# Nanobody substitutions against a Hydrogenedentes sugar isomerase domain protein

The target was a sugar isomerase domain-containing protein from a Hydrogenedentes bacterium: MCKRRGRFSTRLNPPKSEPIHAAADLIARSLIKNGVWHVFGAGHSHLIAEEAYSRMGGLAPVNAVLFPPLMLHEGPVSARRMARIPGIAKVLFERADLRPGEVLTIISNSGRDAVPIEMALLAREKGVSTVAVTSLAQARLAKNSPGFNVKLFEICDVVIDNCTGEGDAALKITGTESLVGPMSTLAGVAVIQQITYLIARAFVESGREAPVFRSVHAAGGEQWNARLVQVFGARAHLR

The starting binder was a 113-residue nanobody: DVQLQASGGGSVQAGGSLRLSCVASQNISNKYLLGWYRQVPGSQRERVALISNDYINYAGSVEGRFTISRDNAKNSIYLQMNNLKPEDSAVYYCRAVKRYLYWGQGTQVTVSS

Predicted complex (target, then binder):
């Protein structure tokens, strides 16, 4: 179910968010079996992968699949063009070391570009489950990429609609035809943190200590975080 | 190019059961997301069930009543439909997707009160 546009629930446990709960359950089952949660996004969507990665209150067994030419750092116009080139995803996928039974979450508003789509297809080949965080409104309007007749939402195991509208920007200002305030990054980080909360709760409910980074200012926080890096650092590329 | 043949539709009274079958022209078990969709006249096709590796996904309206399964040796997927309701009446399509999306021909399911 979509939230109202431009609003986010302040509740930690929304009762009607079935796709978010399905994703969290799928990921938690993998992590409890010593898996790693892989998160990928190109362009501005990479920010959501970084939000999940190596921060206080976030999970330690998270691998953000980062590749600077697909992010903003080498230029956003080039990144958009790179995301449309078939074949690049194979290089990223081989570097990320995704293993059977693990989960890859892919963030892409339209889900039309070659790299997000091919990441999902490669994950399926490897026995890795896929979660899409996408805008169904934008995805249905976008043209398919050459060589594809599918969008990301059509090929992933779990699909989370971020409920952003056509064009992403939602705020109108009198005196201009331009809409302002893109919502997809805000919605995406909210989704990621809801998933993170539900995963941590699943660990506790199973009688396990949740692998969540603590504040370095909390008593014992630095020792706790160092232990998490020692245990998960190699697979999550924390060092 | 994958060709899909769906069958097993028909007419049944409410509370009854049907089993749909879908046979692929070639091996689709390895790398495809497989599933069943349905369409009532004037509406878009809607997801009924998906199967991928060990993950199965049902629409909320059919969960607990319908079961998707696969037989890799026969290149087939199935949809067991139990406790059918009039709102389940639709044309049912099987789908296989990898790089391209392939649809079977529809099979009509009609559930009478």
């Amino acid at each position: 179910m979509c939230k109202r546009r431009g609003r986010f629930s302040t509740r930690l446990n929304p009762p009607k968010s079935e796709p978010i709960h399905a994703a969290a359950d799928l990921i938690a089952r993998s992590l409890i079996k010593n898996g790693v949660w892989h998160v990928f996004g190109a362009g501005h969507s990479h920010l959501i992968a970084e939000e999940a990665y190596s921060r206080m209150g976030g999970l330690a067994p998270v691998n953000a699949v980062l590749f600077p030419p697909l992010m903003l750092h080498e230029g956003p116009v080039s990144a958009r063009r790179m995301a449309r080139i078939p074949g690049i995803a194979k290089v990223l996928f081989e570097r990320a070391d995704l293993r059977p039974g693990e989960v890859l979450t892919i963030i892409s508003n339209s889900g039309r570009d070659a790299v997000p789509i091919e990441m999902a297809l490669l994950a399926r080949e490897k026995g890795v489950s896929t979660v899409a965080v996408t805008s169904l409104a934008q995805a249905r309007l976008a043209k398919n990429s050459p060589g594809f007749n599918v969008k990301l939402f059509e090929i992933c195991d779990v699909v989370i609609d971020n409920c952003t509208g056509e064009g992403d920007a939602a705020l109108k200002i009198t005196g201009t035809e331009s809409l302002v305030g893109p919502m997809s990054t805000l919605a995406g980080v909210a989704v990621i943190q809801q998933i993170t909360y539900l995963i941590a709760r699943a660990f506790v409910e199973s009688g396990r200590e949740a692998p969540v980074f603590r504040s370095v200012h909390a008593a014992g926080g630095e020792q706790w975080n160092a232990r998490l890096v020692q245990v998960f650092g190699a697979r999550a590329h924390l060092r | 190019d994958v060709q899909l043949q769906a069958s097993g539709g028909g007419s049944v009274q409410a509370g009854g059961s049907l089993r749909l079958s879908c046979v692929a022209s070639q091996n689709i078990s390895n790398k495809y997301l497989l599933g069943w969709y349905r369409q009532v006249p004037g509406s878009q096709r809607e997801r009924v069930a998906l199967i991928s590796n060990d993950y199965i996904n049902y629409a909320g309206s059919v969960e607990g009543r319908f079961t998707i399964s696969r037989d890799n040796a026969k290149n087939s997927i199935y949809l067991q439909m139990n406790n059918l309701k009039p709102e389940d009446s639709a044309v049912y399509y099987c789908r296989a997707v990898k790089r391209y999306l392939y649809w079977g021909q529809g099979t009509q399911v009609t559930v009478s009160s």

The site combined a helical stretch of the target from E118 to E125, the segment from G147 to V158, and nearby residues including L26, R29, G127 and S129. It mixed hydrophobic side chains with charges and accessible backbone, and all three nanobody CDRs reached it. Numbering is sequential along each chain, with no antibody scheme applied. All structures and binding effects here were computed rather than measured, and could be mistaken.

## Step 1: Y55→K and Y100→L

Binder Y55, in CDR2, lay against target L26, D157 and V158, while Y100, in CDR3, rested on target N149. With Y55→K and Y100→L, the variant was predicted to bind far more weakly than the starting design, which remained the running best.

No reliable pose emerged. Lysine may have suited the partly hydrophobic patch poorly, but this step could not separate the two substitutions.

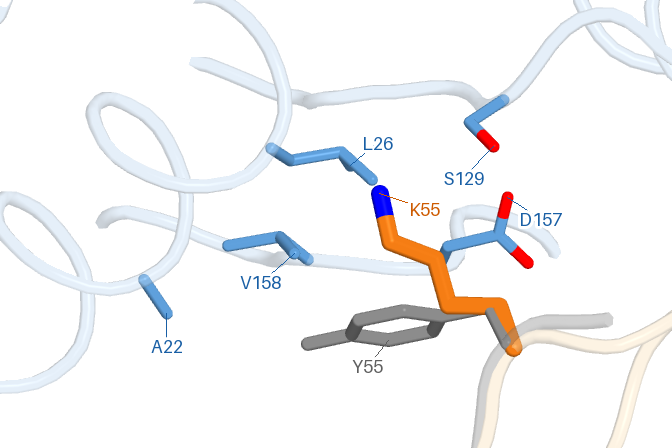
Y55→K laid onto the earlier pose, with the old side chain gray, the new one orange, and target residues including L26, D157 and V158 blue. Only one of the repeated predictions is pictured each time, with dashes for its possible hydrogen bonds; some don't hold up in repeat predictions, and the text doesn't count them.

## Step 2: Y55→R

Y55→R alone replaced the same ring over target L26, D157 and V158. It greatly weakened predicted affinity and was dropped.

The variant could not be placed with confidence. Arginine might have paired with D157, but covering the leucine and valine apparently mattered more than offering a complementary charge.

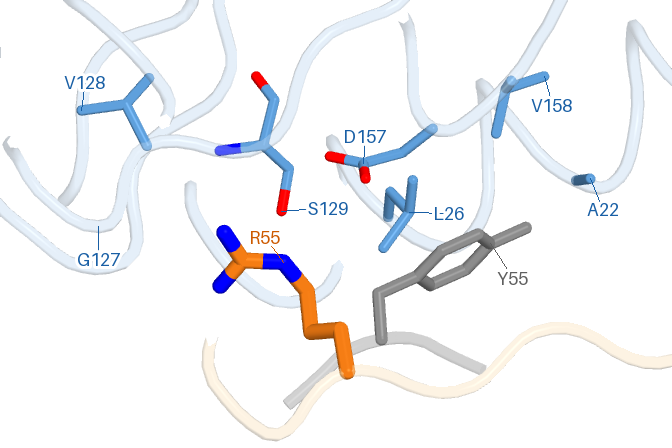
Y55→R near target L26, S129, D157 and V158.

## Step 3: L33→N

Binder L33, in CDR1, sat against target I155. Under L33→N, computed affinity fell sharply, so the leucine stayed.

The binding mode became uncertain. Asparagine is close to leucine in size, but its amide needs hydrogen-bond partners that an isoleucine side chain cannot supply, which suggested a polarity mismatch.

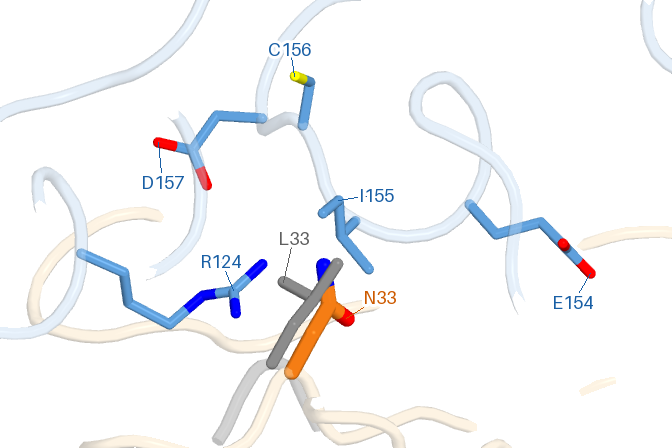
L33→N beside target R124, I155 and C156.

## Step 4: L33→Y and R95→K

L33→Y changed the contact with target I155, and R95→K changed a CDR3 residue that hydrogen-bonded to the backbone of target E154. In predicted binding, the advantage went to the running best by a wide margin.

There was no trustworthy complex to inspect. Tyrosine could have crowded I155, or the shorter lysine could have fallen short of the backbone.

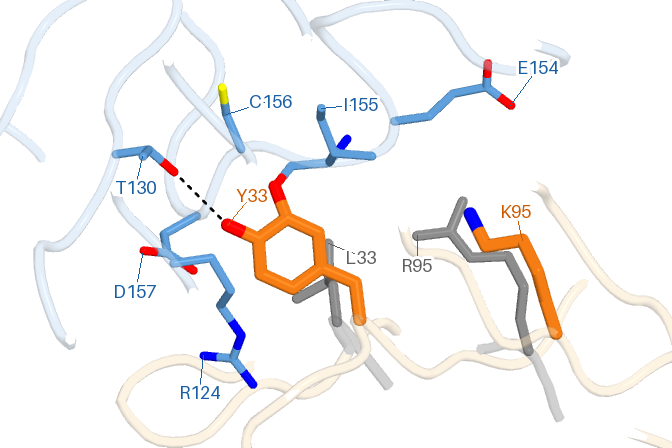
L33→Y and R95→K with target R124, E154 and I155.

## Step 5: Y32→N and R99→Y

Binder Y32, in CDR1, only grazed target R124, whereas R99, in CDR3, formed a salt bridge with target E118 and leaned on F148. The variant carrying Y32→N and R99→Y was expected to bind much more weakly than the running best and was set aside.

It gave no dependable pose. Losing arginine's charge and flexible reach was a plausible cause, although Y32 may also have supported its own loop.

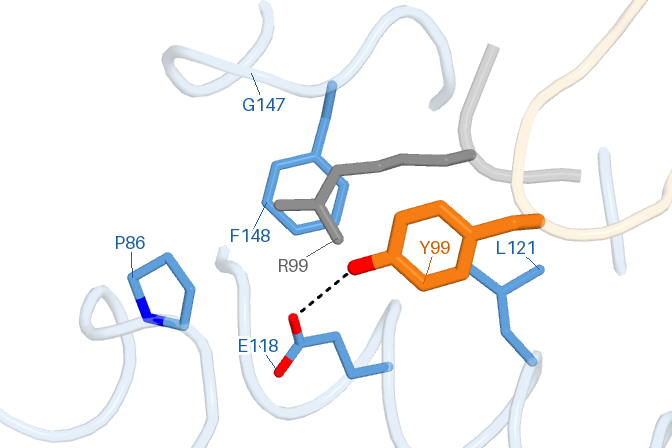
R99→Y near target E118, L121 and F148.

## Step 6: L33→Y and L101→V

L33→Y, opposite target I155, now came with L101→V in CDR3. Binder L101 had nestled against target V150 and E154, with a hydrogen bond from its backbone to N149. The pair severely weakened modelled affinity and was not kept.

Placement was again uncertain. Valine's shorter reach may have contributed, but the bulky tyrosine was a suspect shared with step 4.

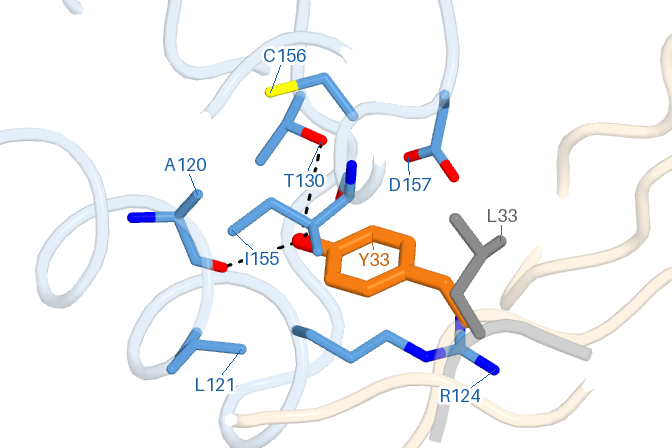
L33→Y among target L121, R124 and I155.

## Step 7: L33→F

L33→F on its own exchanged the leucine on target I155 for a nonpolar ring. Under this substitution, predicted affinity dropped steeply, and the starting design stood.

No convincing pose was found. With both asparagine and phenylalanine disfavored on their own, the position seemed to need leucine's size and shape as well as its hydrophobicity.

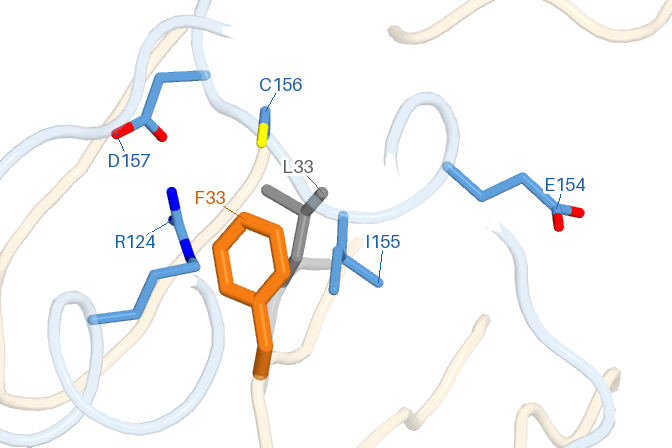
L33→F beside target R124, I155 and D157.

## Step 8: K31→P, S52→G and Y55→I

K31→P replaced a CDR1 lysine lying against target E125. In CDR2, S52→G removed a hydroxyl bonded to target D157, and Y55→I replaced the ring over L26, D157 and V158. The predicted advantage went to the variant, which became the running best.

Binder P31 fitted against target R124 and E125, and the backbones of both P31 and Y32 hydrogen-bonded to R124. G52 only skimmed target R124 and D157, while I55 kept contact with L26 and D157. Proline may have steadied CDR1 in a shape suited to R124, and isoleucine preserved nonpolar cover, but no substitution could be credited individually.

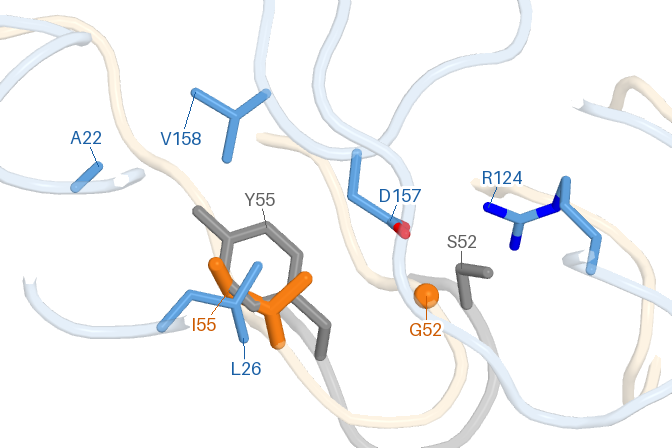
Y55→I and S52→G with target L26, R124, D157 and V158.

## Step 9: G52→Y

G52→Y added a large ring where the binder's glycine had just brushed target R124 and D157. The variant was predicted to bind far more weakly than the running best, so glycine remained.

Its orientation on the target was unresolved. Serine and glycine had both been accommodated, so there was probably room for only a small residue.

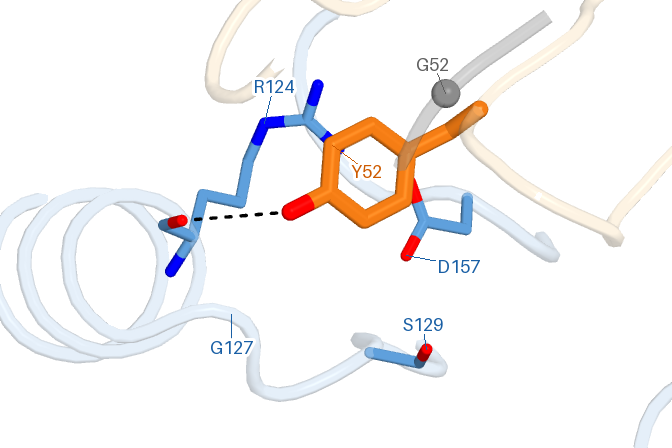
G52→Y near target R124, G127, S129 and D157.

## Step 10: N53→T

Binder N53, in CDR2, made only glancing contact with target R124 and G127. N53→T improved predicted affinity and was carried forward.

T53 settled against target G127 and S129, and its backbone hydrogen-bonded to D157. Nearby, binder D54 gained a hydrogen bond to target S129, and I55 shifted its packing from D157 to V158. The compact, branched threonine likely seated the loop more closely against the target.

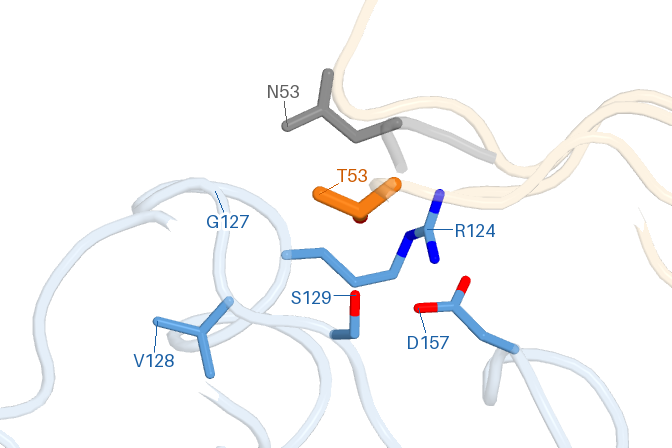
N53→T beside target G127, S129 and D157.

## Step 11: P31→F

Binder P31 rested on target R124 and E125, with its backbone bonded to R124. Under P31→F, computed affinity went far down, and proline was retained.

No reliable complex was obtained. Phenylalanine may have been too bulky against the helix. It also released proline's backbone constraint, though the original lysine had allowed a pose without that constraint.

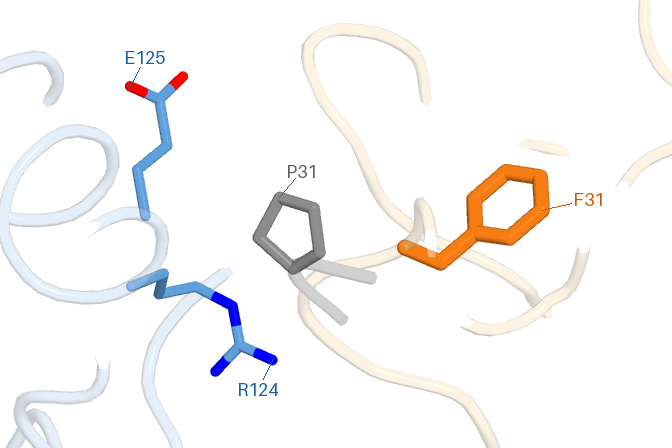
P31→F laid onto the earlier pose, beside target R124 and E125.

## Step 12: N57→L and Y100→D

Binder N57, in CDR2, hydrogen-bonded to the backbone of target D157, and Y100 lay against target N149. With N57→L and Y100→D, the advantage in predicted binding went to the variant, making it the running best.

D100 now hydrogen-bonded to N149, while L57 made only light contact with target A22, D157 and V158. Binder L50 gained packing against D157, and I55 lost its packing against V158. A carboxylate is a natural partner for an asparagine amide, but a repositioned CDR2 could also have supplied the gain.

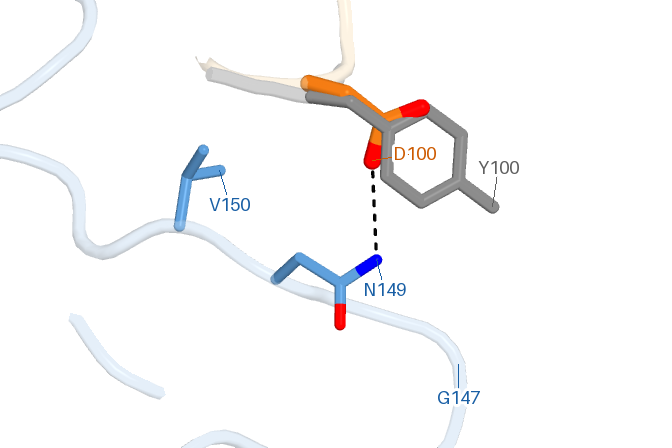
Y100→D with target G147, N149 and V150.

## Step 13: Y32→F, D54→F and L57→Y

By now, binder Y32 merely brushed target R124, the D54 backbone bonded to target R29, and L57 sat loosely by A22, D157 and V158. With Y32→F, D54→F and L57→Y, the variant was expected to bind much more weakly than the running best and was discarded.

Without a credible pose, contacts could not explain the loss. The new rings in CDR2 might have crowded the interface, or aspartate might have been supporting the turn.

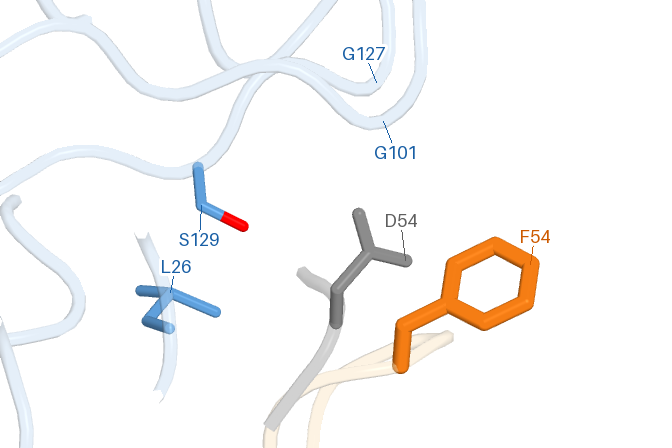
D54→F laid onto the earlier pose, near target L26, G101, G127 and S129.

## Step 14: I55→L and D100→L

I55→L altered a binder residue now only lightly touching target A22, L26, R29 and D157, and D100→L removed the carboxylate bonded to target N149. Together they greatly weakened predicted affinity, leaving the running best unchanged.

L55 packed against target L26 and D157, but L100 only grazed N149 and V150. Binder L33 gained contact with target C156, Q44 hydrogen-bonded to target R140, and the L101 backbone bonded to target N149. Losing the aspartate's bond may have outweighed these additions, although the contacts did not readily explain so large a drop, and neither substitution was tested alone.

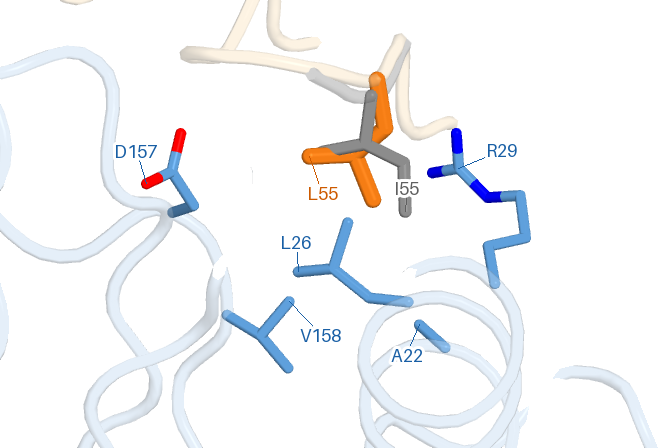
I55→L among target A22, L26, R29 and D157.

## The combined design: K31→P, S52→G, N53→T, Y55→I, N57→L and Y100→D

The overall best was the design from step 12: DVQLQASGGGSVQAGGSLRLSCVASQNISNPYLLGWYRQVPGSQRERVALIGTDIILYAGSVEGRFTISRDNAKNSIYLQMNNLKPEDSAVYYCRAVKRDLYWGQGTQVTVSS

It had a confidently modelled interface and was predicted to bind far better than the start.

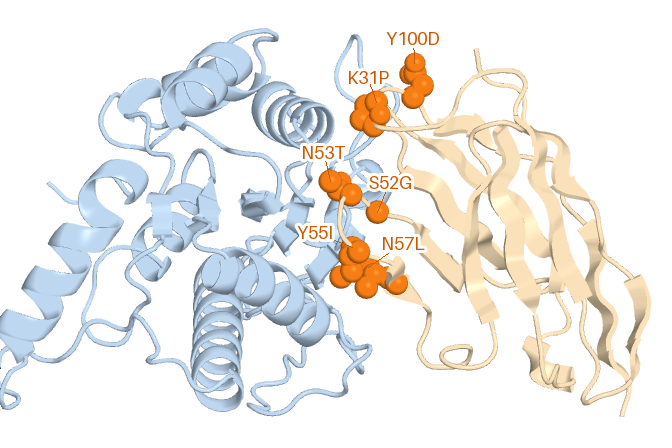
The whole final complex, with the target pale blue, the binder pale orange, and side chains that differ from the start as orange spheres.

## What this target wants from a binder

In CDR1, the predictions favored proline at binder position 31, against target R124 and E125, and leucine at 33, against R124 and I155. In CDR2, they favored a small residue at 52 and threonine at 53, the only gain traced to a single substitution. In the final model, T53 lay on target G127 and S129 and bonded to D157 through both backbone and side chain. Binder L50 also met D157, the D54 backbone bonded to target R29, and I55 and L57 sat loosely nearby.

In CDR3, the favored design kept R95 on the target's E154 backbone, a hydrogen-bonding aspartate at 100 facing N149, and hydrophobic L101 against V150 and E154. Binder R99 lay along target L121 and F148, no longer showing its initial salt bridge.

The predictions argued most directly against aromatic bulk at binder positions 31, 33 and 52, a polar amide at 33, and positive charge at 55. Replacing D54, R95, R99 or L101, or putting leucine at 100, was disfavored only alongside other substitutions, so those cautions were less certain.